User: What chemical problem does this site on small ribosomal subunit protein uS10 pose for an antibody Fv?

Reply: Its helices and strands mix oily side chains with charged ones, so a binder has to cover nonpolar surface without burying a charge unpaired. All structures and binding outcomes here are computed, not measured.

User: Here are the sequences, numbered sequentially along each chain.

Target: MANQRIRIRLKAFDHRLIDQSAREIVETAKRTGAHVKGPIPLPVKKEKFTILISPHVNKDARDQYEIRTHKRLMDIIDPTDKTVDALMKLDLAAGVDVQIKLY

Starting design: VH: EVQLQESGPGLVKPGGSLSLSCAASGFPFSYHWMSWVRQTPERGLEWVAYITTSGETKYAPSTVKGRFTVSRDNAKNTLYLQMNSLTSEDTAVYYCAAQEILGSHYFQYWGQGTLVTVSS VL: DIQMTQSPASLSASVGDRVTITCRASENINNRLAWYQQKPGKSPKLLVYNANRLQEGVPSRFSGSGSGTDFSLTISSLQPEDFATYYCQHAYREPWTFGSGTKLEIK

The predicted pose of the binder on its target:
Amino acid sequence: MANQRIRIRLKAFDHRLIDQSAREIVETAKRTGAHVKGPIPLPVKKEKFTILISPHVNKDARDQYEIRTHKRLMDIIDPTDKTVDALMKLDLAAGVDVQIKLY
Amino acid sequence: EVQLQESGPGLVKPGGSLSLSCAASGFPFSYHWMSWVRQTPERGLEWVAYITTSGETKYAPSTVKGRFTVSRDNAKNTLYLQMNSLTSEDTAVYYCAAQEILGSHYFQYWGQGTLVTVSS
Amino acid sequence: DIQMTQSPASLSASVGDRVTITCRASENINNRLAWYQQKPGKSPKLLVYNANRLQEGVPSRFSGSGSGTDFSLTISSLQPEDFATYYCQHAYREPWTFGSGTKLEIK
């Protein structure tokens, strides 16, 4: 009678996609009788880089770009077989990366 | 430690039947979709079938429906494959495989495989 | 069914080399592609999922890239234990199919 927990980490560049995917997961889990903790936002990963715009025009002309990785964490508590099957059938957006651990 | 152990090798004549089993341990078997995947040198890796946690099944078109039946016993942590009307084209190494949980149909855990030989 | 075409069928390389193996899907599969490594007499081992995500425990010299129809697996500095056959597999829709494999041999 182990108390099972599915921990889900979401990552995406688009915060709208990650929040939509998080809602789909939460709604699916709740509909199948599981309890959900979260989703909670995790610190946004920011990566900055500089690109030389045109070396033959002005070598000091540069663009700075920032890539933001949004993260969400949630736990599904006491999932049923219907919970797992429903989650397996979800078609999450391709821009959302999902990592799962079963505790 | 995750472990998947297929039943021992089988030799069967064309038209015969064979049952395979796969014993699972080290992970919550009842929470994973389970698959059979087979391999030959000529055709490589072929997904054969899956069974969901609730017992729904799906079979690859290369596996003639009505010949193969996948089942599971979650209380025994065991996956089964019943193979009937076997032909020489069914000769292969058969793997038991566990799939990831959310929206992913990748084979995370594999057994060591068991050889099924169909010949006269 | 979605056809997965791997190239090359075999490849010889030396320890320390950078190698790239390709896989092409017959239709758009988004990022739903996995790479497996198989050594003789052993079962396949998942290396990469969702095109570019390393499975836990896989050395960082492995990397995957691509989306849509064209995918690649790169080993940045080949090690003796990397000589194996590599398979791609799509997970876009049933039936899930595998490439024919790329055998990586020591030169």
């Amino acid at each position: 009678m182990a108390n099972q927990r599915i921990r889900i980490r979401l990552k995406a560049f688009d915060h709208r996609l990650i929040d939509q995917s998080a809602r789909e997961i939460v709604e699916t889990a709740k509909r199948t009788g599981a309890h959900v903790k979260g989703p909670i936002p995790l610190p946004v990963k920011k990566e900055k880089f500089t690109i030389l715009i045109s070396p033959h025009v002005n070598k000091d002309a540069r663009d700075q770009y920032e890539i933001r990785t949004h993260k969400r964490l949630m736990d599904i508590i006491d999932p049923t077989d219907k919970t797992v099957d429903a989650l397996m059938k979800l078609d999450l957006a391709a821009g959302v990366d999902v990592q799962i651990k079963l505790y | 430690e995750v472990q998947l152990q297929e039943s021992g090798p089988g030799l069967v004549k064309p038209g015969g039947s064979l049952s395979l089993s796969c014993a699972a341990s080290g992970f919550p078997f009842s929470y994973h979709w389970m698959s059979w995947v087979r391999q030959t040198p000529e055709r490589g890796l072929e997904w054969v079938a899956y069974i969901t946690t609730s017992g729904e099944t799906k079979y690859a078109p290369s596996t003639v429906k009505g010949r193969f039946t996948v089942s599971r016993d979650n209380a025994k942590n065991t996956l089964y494959l019943q193979m009937n009307s076997l032909t020489s084209e069914d000769t292969a190494v058969y793997y038991c495989a566990a799939q990831e949980i959310l929206g992913s149909h990748y084979f995370q855990y594999w057994g060591q495989g068991t050889l099924v030989t169909v010949s006269s | 069914d979605i056809q997965m075409t791997q190239s090359p069928a075999s490849l010889s390389a030396s320890v320390g080399d950078r190698v790239t193996i390709t896989c092409r899907a017959s239709e758009n599969i988004n990022n739903r592609l996995a790479w497996y490594q198989q050594k003789p007499g052993k079962s396949p081992k998942l290396l990469v999922y969702n095109a570019n995500r390393l499975q836990e425990g896989v050395p960082s010299r492995f990397s995957g890239s691509g989306s849509g129809t064209d995918f690649s697996l790169t080993i940045s500095s080949l090690q003796p234990e990397d000589f194996a056959t590599y398979y791609c597999q799509h997970a876009y829709r049933e039936p899930w199919t595998f490439g024919s494999g790329t055998k990586l041999e020591i030169k």

Binder residues carry VH or VL; all others are the target's. One variant changes VH: Y to G at position 31, T to S at position 53 and H to D at position 105. VH Y31 in CDR-H1 touches Q4, P79 and V84 and hydrogen-bonds to the P79 backbone. VH T53 in CDR-H2 hydrogen-bonds to D81 and D85, and VH H105 in CDR-H3 grazes M88. What happens?

Reply: Predicted binding is far weaker than for the starting design, which remains the incumbent, the best so far. The variant cannot be placed reliably. Losing the ring is a plausible cause, but the swaps are not separated.

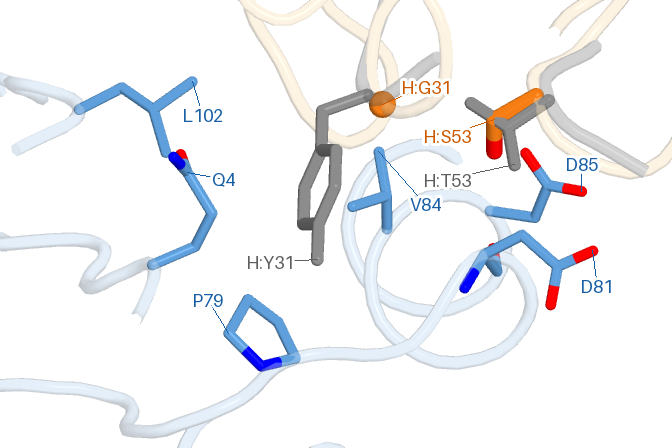
VH Y31G and T53S, overlaid on the earlier pose near target P79, D81 and D85, with old side chains gray, new ones orange and target residues blue. The close-ups each come from a single predicted structure, whose polar contacts are dashed; the text counts only contacts that most of the models share.

User: What about W to Y at position 33 of VH, with R to S at position 53 of VL? VH W33 in CDR-H1 hydrogen-bonds to D85 and lies against M88 and K89. VL R53 in CDR-L2 forms a salt bridge with D97.

Reply: This is expected to be a much weaker binder, with no dependable pose. Tyrosine may not reproduce tryptophan's broad face and hydrogen-bond geometry, though the salt bridge goes too.

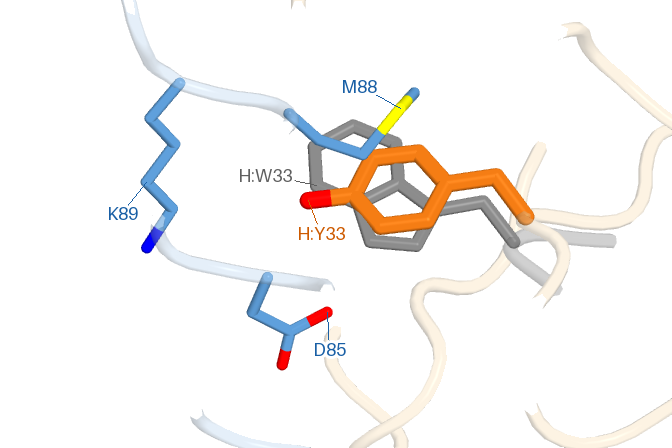
VH W33Y beside target D85, M88 and K89.

User: And E to V at position 100 of VH, with R to W at position 32 of VL? VH E100 in CDR-H3 brushes M88, while VL R32 in CDR-L1 hydrogen-bonds to the L92 backbone.

Reply: Predicted binding is reduced. The valine still brushes M88, but the tryptophan only skims D91, and VL R53 ends up near the like-charged K11. The lost backbone bond may contribute.

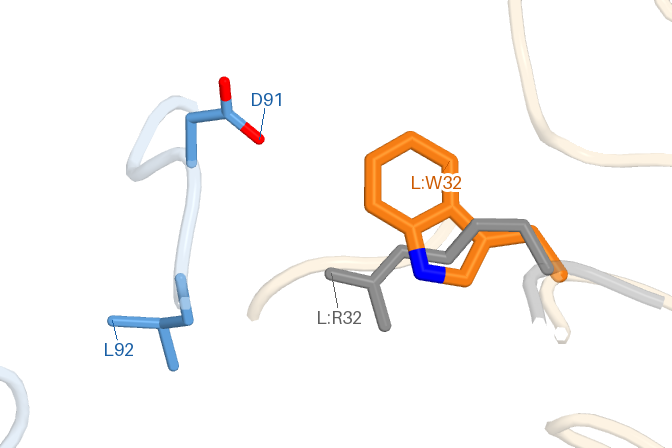
VL R32W beside target D91 and L92.

User: Suppose I to Y at position 101 of VH accompanies R to G at position 53 of VL. VH I101 in CDR-H3 rests against target I100 and L102, and VL R53 pairs with D97.

Reply: Predicted binding is essentially unchanged, so the incumbent stays. The tyrosine only grazes M88 and I100, and the glycine makes no lasting contact. Unless the swaps offset each other, the salt bridge appears dispensable.

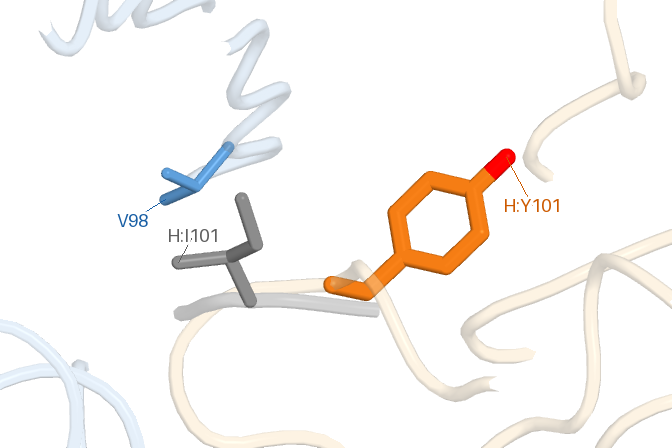
VH I101Y near target V98, with the old binder overlaid on the new pose.

User: Take Y to I at position 31 and T to N at position 52 of VH, plus Y to L at position 49 of VL. VH Y31 bonds to the P79 backbone, VH T52 in CDR-H2 bonds to D85, and framework VL Y49 skims V98.

Reply: The result is expected to be a weaker binder. The isoleucine touches Q4, V84 and target L102, the asparagine merely leans on D85, and the leucine has no steady partner. Both hydrogen bonds disappear, a likely cost.

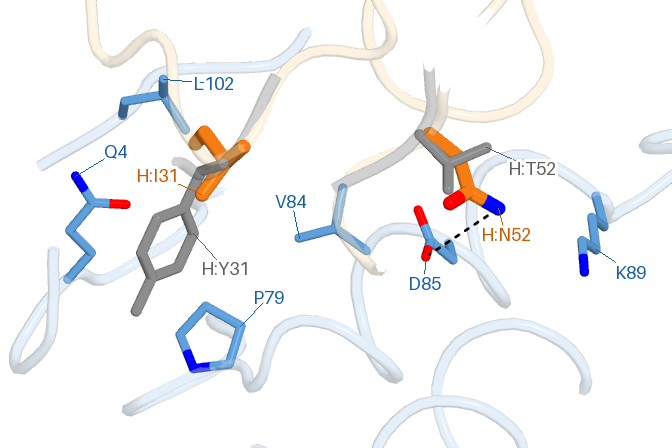
VH Y31I and T52N near target Q4, P79, V84 and D85.

User: What does R to H at position 53 of VL do alone, replacing the partner of D97?

Reply: Predicted binding is about the same, and the swap is not kept. Histidine hydrogen-bonds to D97 and contacts Q99. This strand position apparently does not need a full opposing charge.

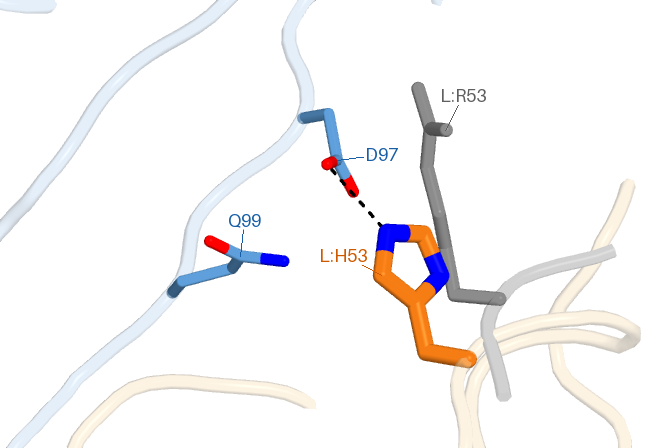
VL R53H beside target D97 and Q99.

User: How about S to D at position 104 of VH, with R to N at position 53 of VL? VH S104 in CDR-H3 lightly touches M88, and VL R53 pairs with D97.

Reply: Predicted binding is weaker, and the pose is uncertain. Since VL position 53 tolerates other swaps, suspicion falls on the aspartate, a charge introduced near nonpolar M88.

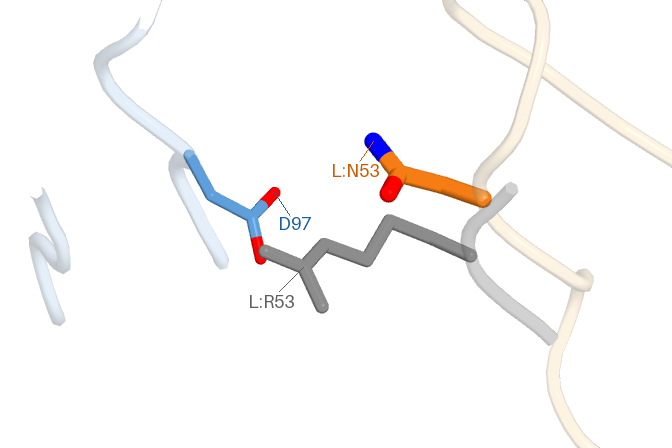
VL R53N beside target D97.

User: Consider P to V at position 28 and S to T at position 104, both in VH. VH P28 in CDR-H1 meets target L102, and VH S104 brushes M88.

Reply: There is no real change in predicted binding. The valine just reaches Q4, and the threonine has no steady contact. Neither old contact seems essential.

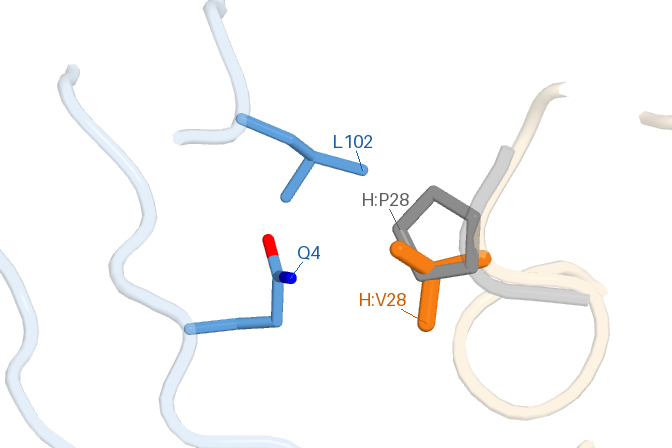
VH P28V near target Q4 and L102.

User: And S to L at position 54 of VH? This CDR-H2 serine hydrogen-bonds to D85 through both backbone and side chain.

Reply: That reduces predicted binding. Leucine lies against D81, K82 and D85 without those bonds, and VH T52 and VH T53 lose theirs to D85 too. VH E56 also moves near D85, acid against acid. The oily side chain probably disrupts a whole cluster of donors around this helix carboxylate.

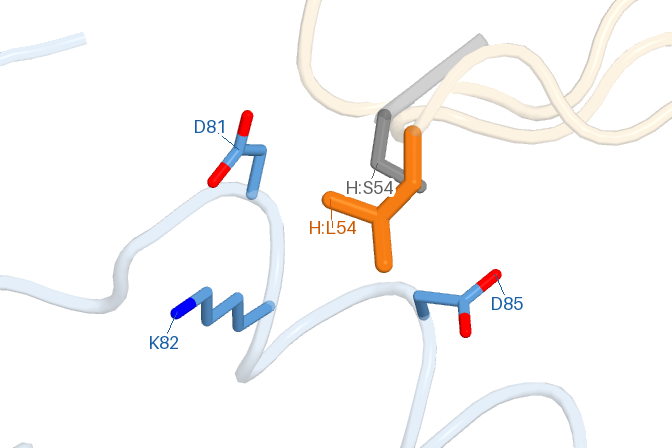
VH S54L beside target D81, K82 and D85.

User: What about S to G at position 104 of VH, where the serine only grazes M88?

Reply: Predicted binding is stronger, and this becomes the incumbent. Glycine still hardly meets M88, but VH H105 now presses against it, VH L102 reaches L90, and VH Y31 reaches I6. Glycine's small size or backbone freedom may let CDR-H3 settle closer, which threonine and aspartate would not offer.

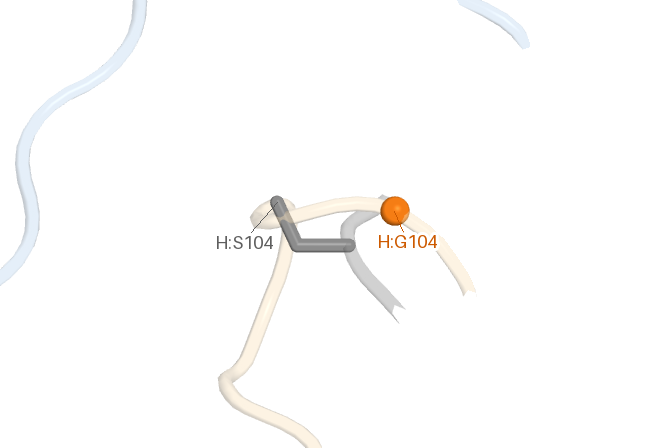
VH S104G, with no target residue close enough to be drawn.

User: Take S to F at position 30 and T to S at position 52 of VH. VH S30 in CDR-H1 skims M1, and VH T52 hydrogen-bonds to D85.

Reply: Predicted binding is improved, so both swaps join the incumbent. The phenylalanine covers T80 and D81, the serine keeps the D85 bond, and VH Y31 gains one to the Y103 backbone. However, VH T53 loses two hydrogen bonds, VH I101 leaves target L102, and VH E56 nears D85. Added coverage or a better-seated hydroxyl could outweigh these costs.

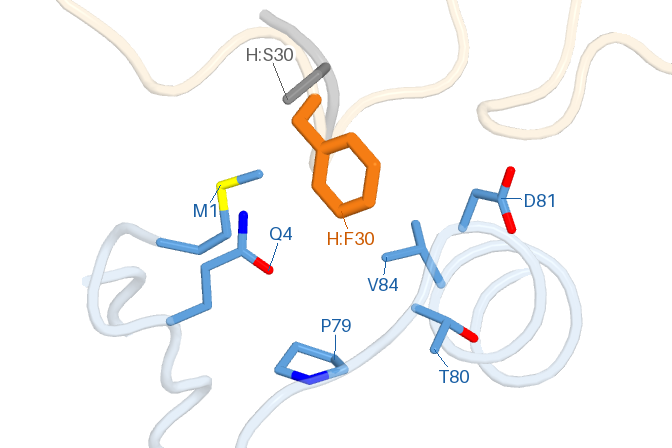
VH S30F near target M1, T80 and D81.

User: Now T to V at position 53 and I to T at position 101 of VH, plus N to S at position 31 of VL. VH T53 contacts D81 and V84, its backbone bonding to D85. VH I101 nestles against V84, L87 and I100, and VL N31 in CDR-L1 touches A94.

Reply: Predicted binding is weaker than the incumbent's. The valine preserves its predecessor's contacts, but the threonine only skims its neighbors, the serine leaves A94, and VH Y31 loses its Y103 bond. A smaller, more polar residue may suit the oily surface around VH position 101 poorly.

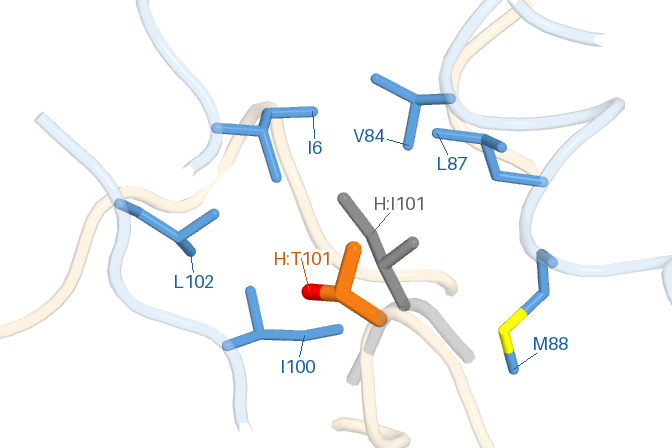
VH I101T among target V84, L87, M88 and I100.

User: What of T to S at position 53, E to Q at position 100 and G to T at position 103, all in VH? VH T53 sits against D81, V84 and D85. In CDR-H3, VH E100 grazes M88 and I100, and VH G103 has no steady contact.

Reply: This is expected to be a stronger binder and becomes the incumbent. The serine keeps the old contacts, the glutamine lies against I100, and the threonine brushes V98 and I100. VH Q99 gains M88, VH I101 trades V84 for I6, and VH L102 forms a backbone-to-backbone hydrogen bond with L87. Removing a charge beside nonpolar surface may help, but no swap is isolated, and the earlier variant with valine at VH position 100 shows no gain.

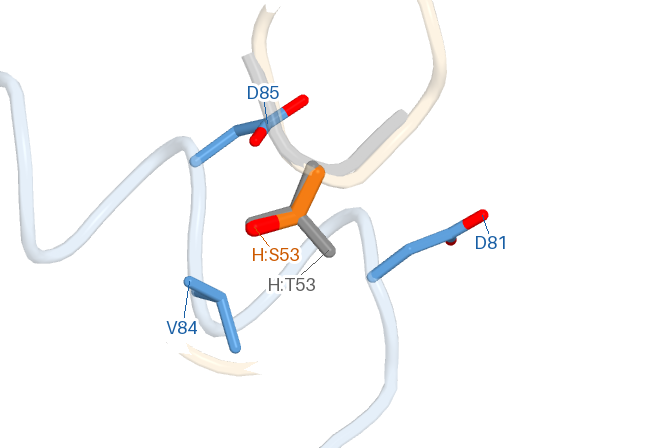
VH T53S beside target D81, V84 and D85.

User: And H to Y at position 32 with H to N at position 105 of VH? VH H32 in CDR-H1 contacts target L102, and VH H105 rests on M88.

Reply: Predicted binding is reduced. The tyrosine retains its contact, but the asparagine hardly reaches M88. VH Q99 also leaves M88, and the backbone bond to L87 disappears. The ring of VH H105 may help seat CDR-H3.

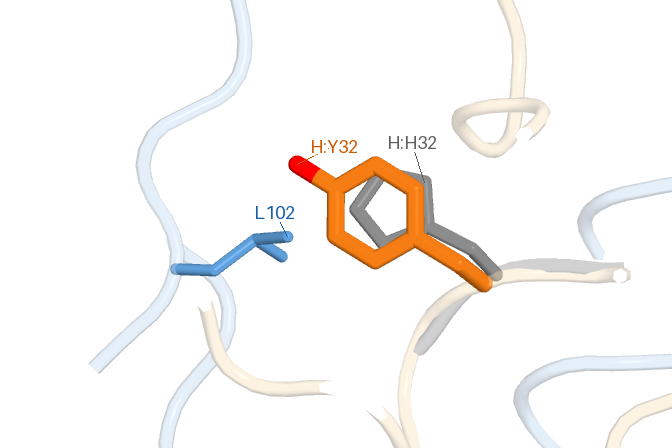
VH H32Y beside target L102.

User: What about S to Y at position 52 of VH, where the serine hydrogen-bonds to D85?

Reply: Predicted binding is far weaker. Tyrosine lies against D85 and K89 without that bond, VH E56 loses its salt bridge to K89, and VH H32 leaves target L102. A hydroxyl evidently needs to sit close to the backbone here, as in serine or threonine.

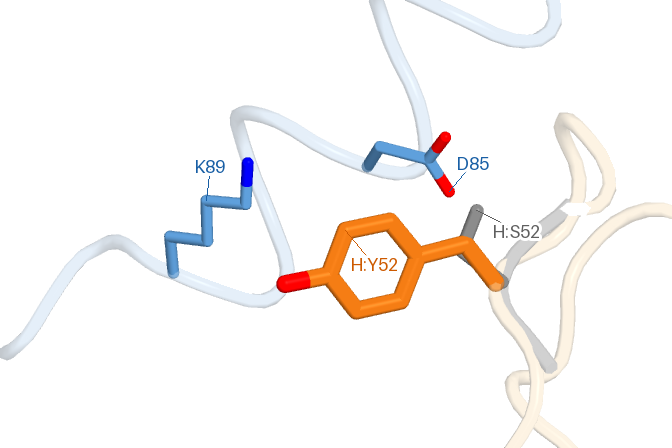
VH S52Y beside target D85 and K89.

User: Suppose F to G at position 30 of VH comes with R to Q at position 53 of VL. VH F30 covers T80, D81 and V84, while VL R53 touches D97 and bonds to the A94 backbone.

Reply: Predicted binding stays about level, and the incumbent stands. Glycine only grazes V84, glutamine only grazes D97, and VH Y31 gains a bond to Q4. The phenylalanine therefore seems less important than its coverage suggests.

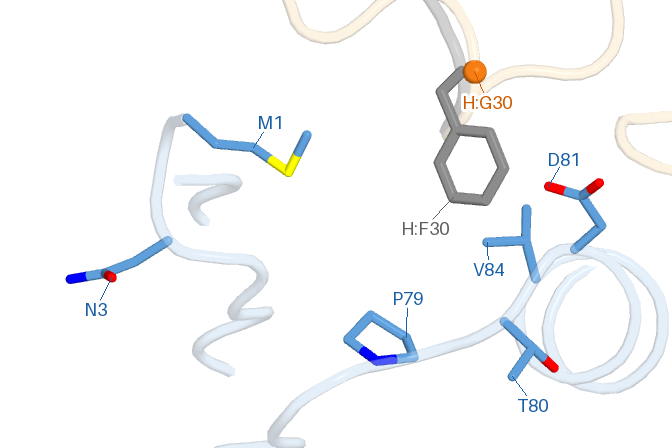
VH F30G near target T80, D81 and V84.

User: How does P to F at position 28 of VH fare, where proline touches target L102?

Reply: Predicted binding is effectively unchanged, so proline stays. The ring contacts target L102 and Y103, but this extra coverage at the chain's end brings no evident benefit.

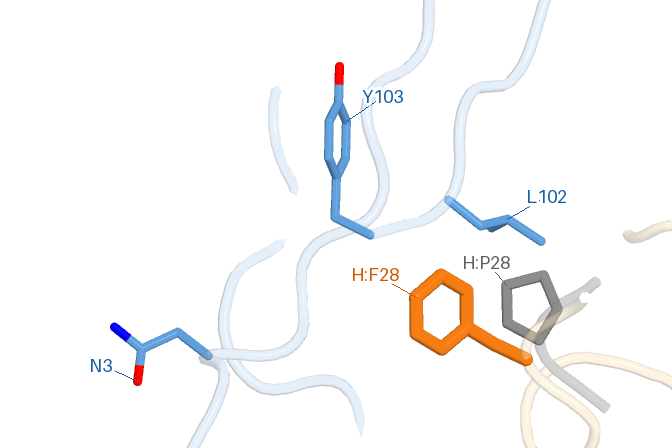
VH P28F near target N3, L102 and Y103.

User: And S to P at position 54 of VH? The serine touches D81 and bonds to D85 through backbone and side chain.

Reply: This is expected to be a far weaker binder. Proline touches D81 and D85 but has neither a hydroxyl nor a backbone NH to donate. VH S52 and VH S53 also lose their D85 bonds. As with leucine, the donor cluster appears to fail together.

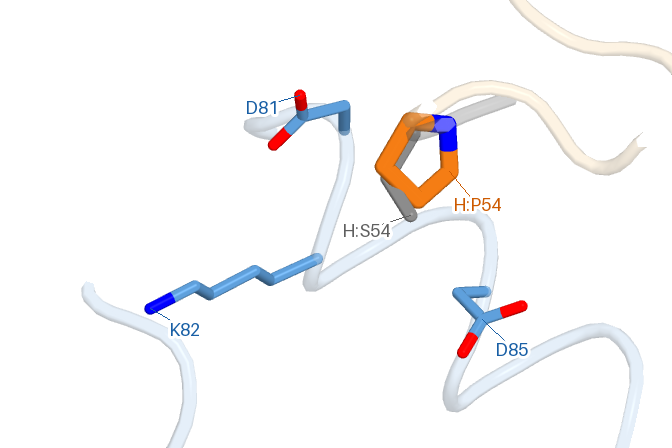
VH S54P beside target D81, K82 and D85.

User: Which design comes out best overall?

Reply: The one carrying VH F30, S52, S53, Q100, T103 and G104, with VL unaltered. Its predicted binding is far stronger than the starting design's, and its modelled interface is confident.

Final design: VH: EVQLQESGPGLVKPGGSLSLSCAASGFPFFYHWMSWVRQTPERGLEWVAYISSSGETKYAPSTVKGRFTVSRDNAKNTLYLQMNSLTSEDTAVYYCAAQQILTGHYFQYWGQGTLVTVSS VL: DIQMTQSPASLSASVGDRVTITCRASENINNRLAWYQQKPGKSPKLLVYNANRLQEGVPSRFSGSGSGTDFSLTISSLQPEDFATYYCQHAYREPWTFGSGTKLEIK

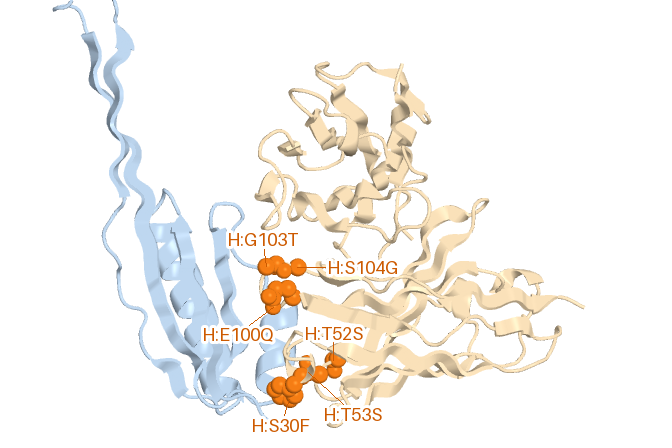
The final complex, with the target pale blue, the binder pale orange and side chains that differ from the start as orange spheres.

User: So what does this target want from a binder?

Reply: The predictions favor small hydrogen-bond donors around D85: serine or threonine at VH positions 52 and 53, and serine at VH position 54. Alongside, VH W33 bonds to D85 and covers M88, and VH E56 pairs with K89.

They also favor a closely seated CDR-H3. VH L102, never varied, reaches among I8, I25, L87, L90, L92, V98 and I100. It is supported by a large, mostly nonpolar residue at VH position 101, glycine at VH position 104 and histidine at VH position 105. VH Y31 and VL R32 supply polar contacts worth preserving, although their swaps always come with others. VH positions 28 and 30 and VL position 53 look tolerant.

The predictions argue against bulk or proline in the D85 cluster and, less firmly, against aspartate near M88 or removing the rings of VH Y31 and VH W33.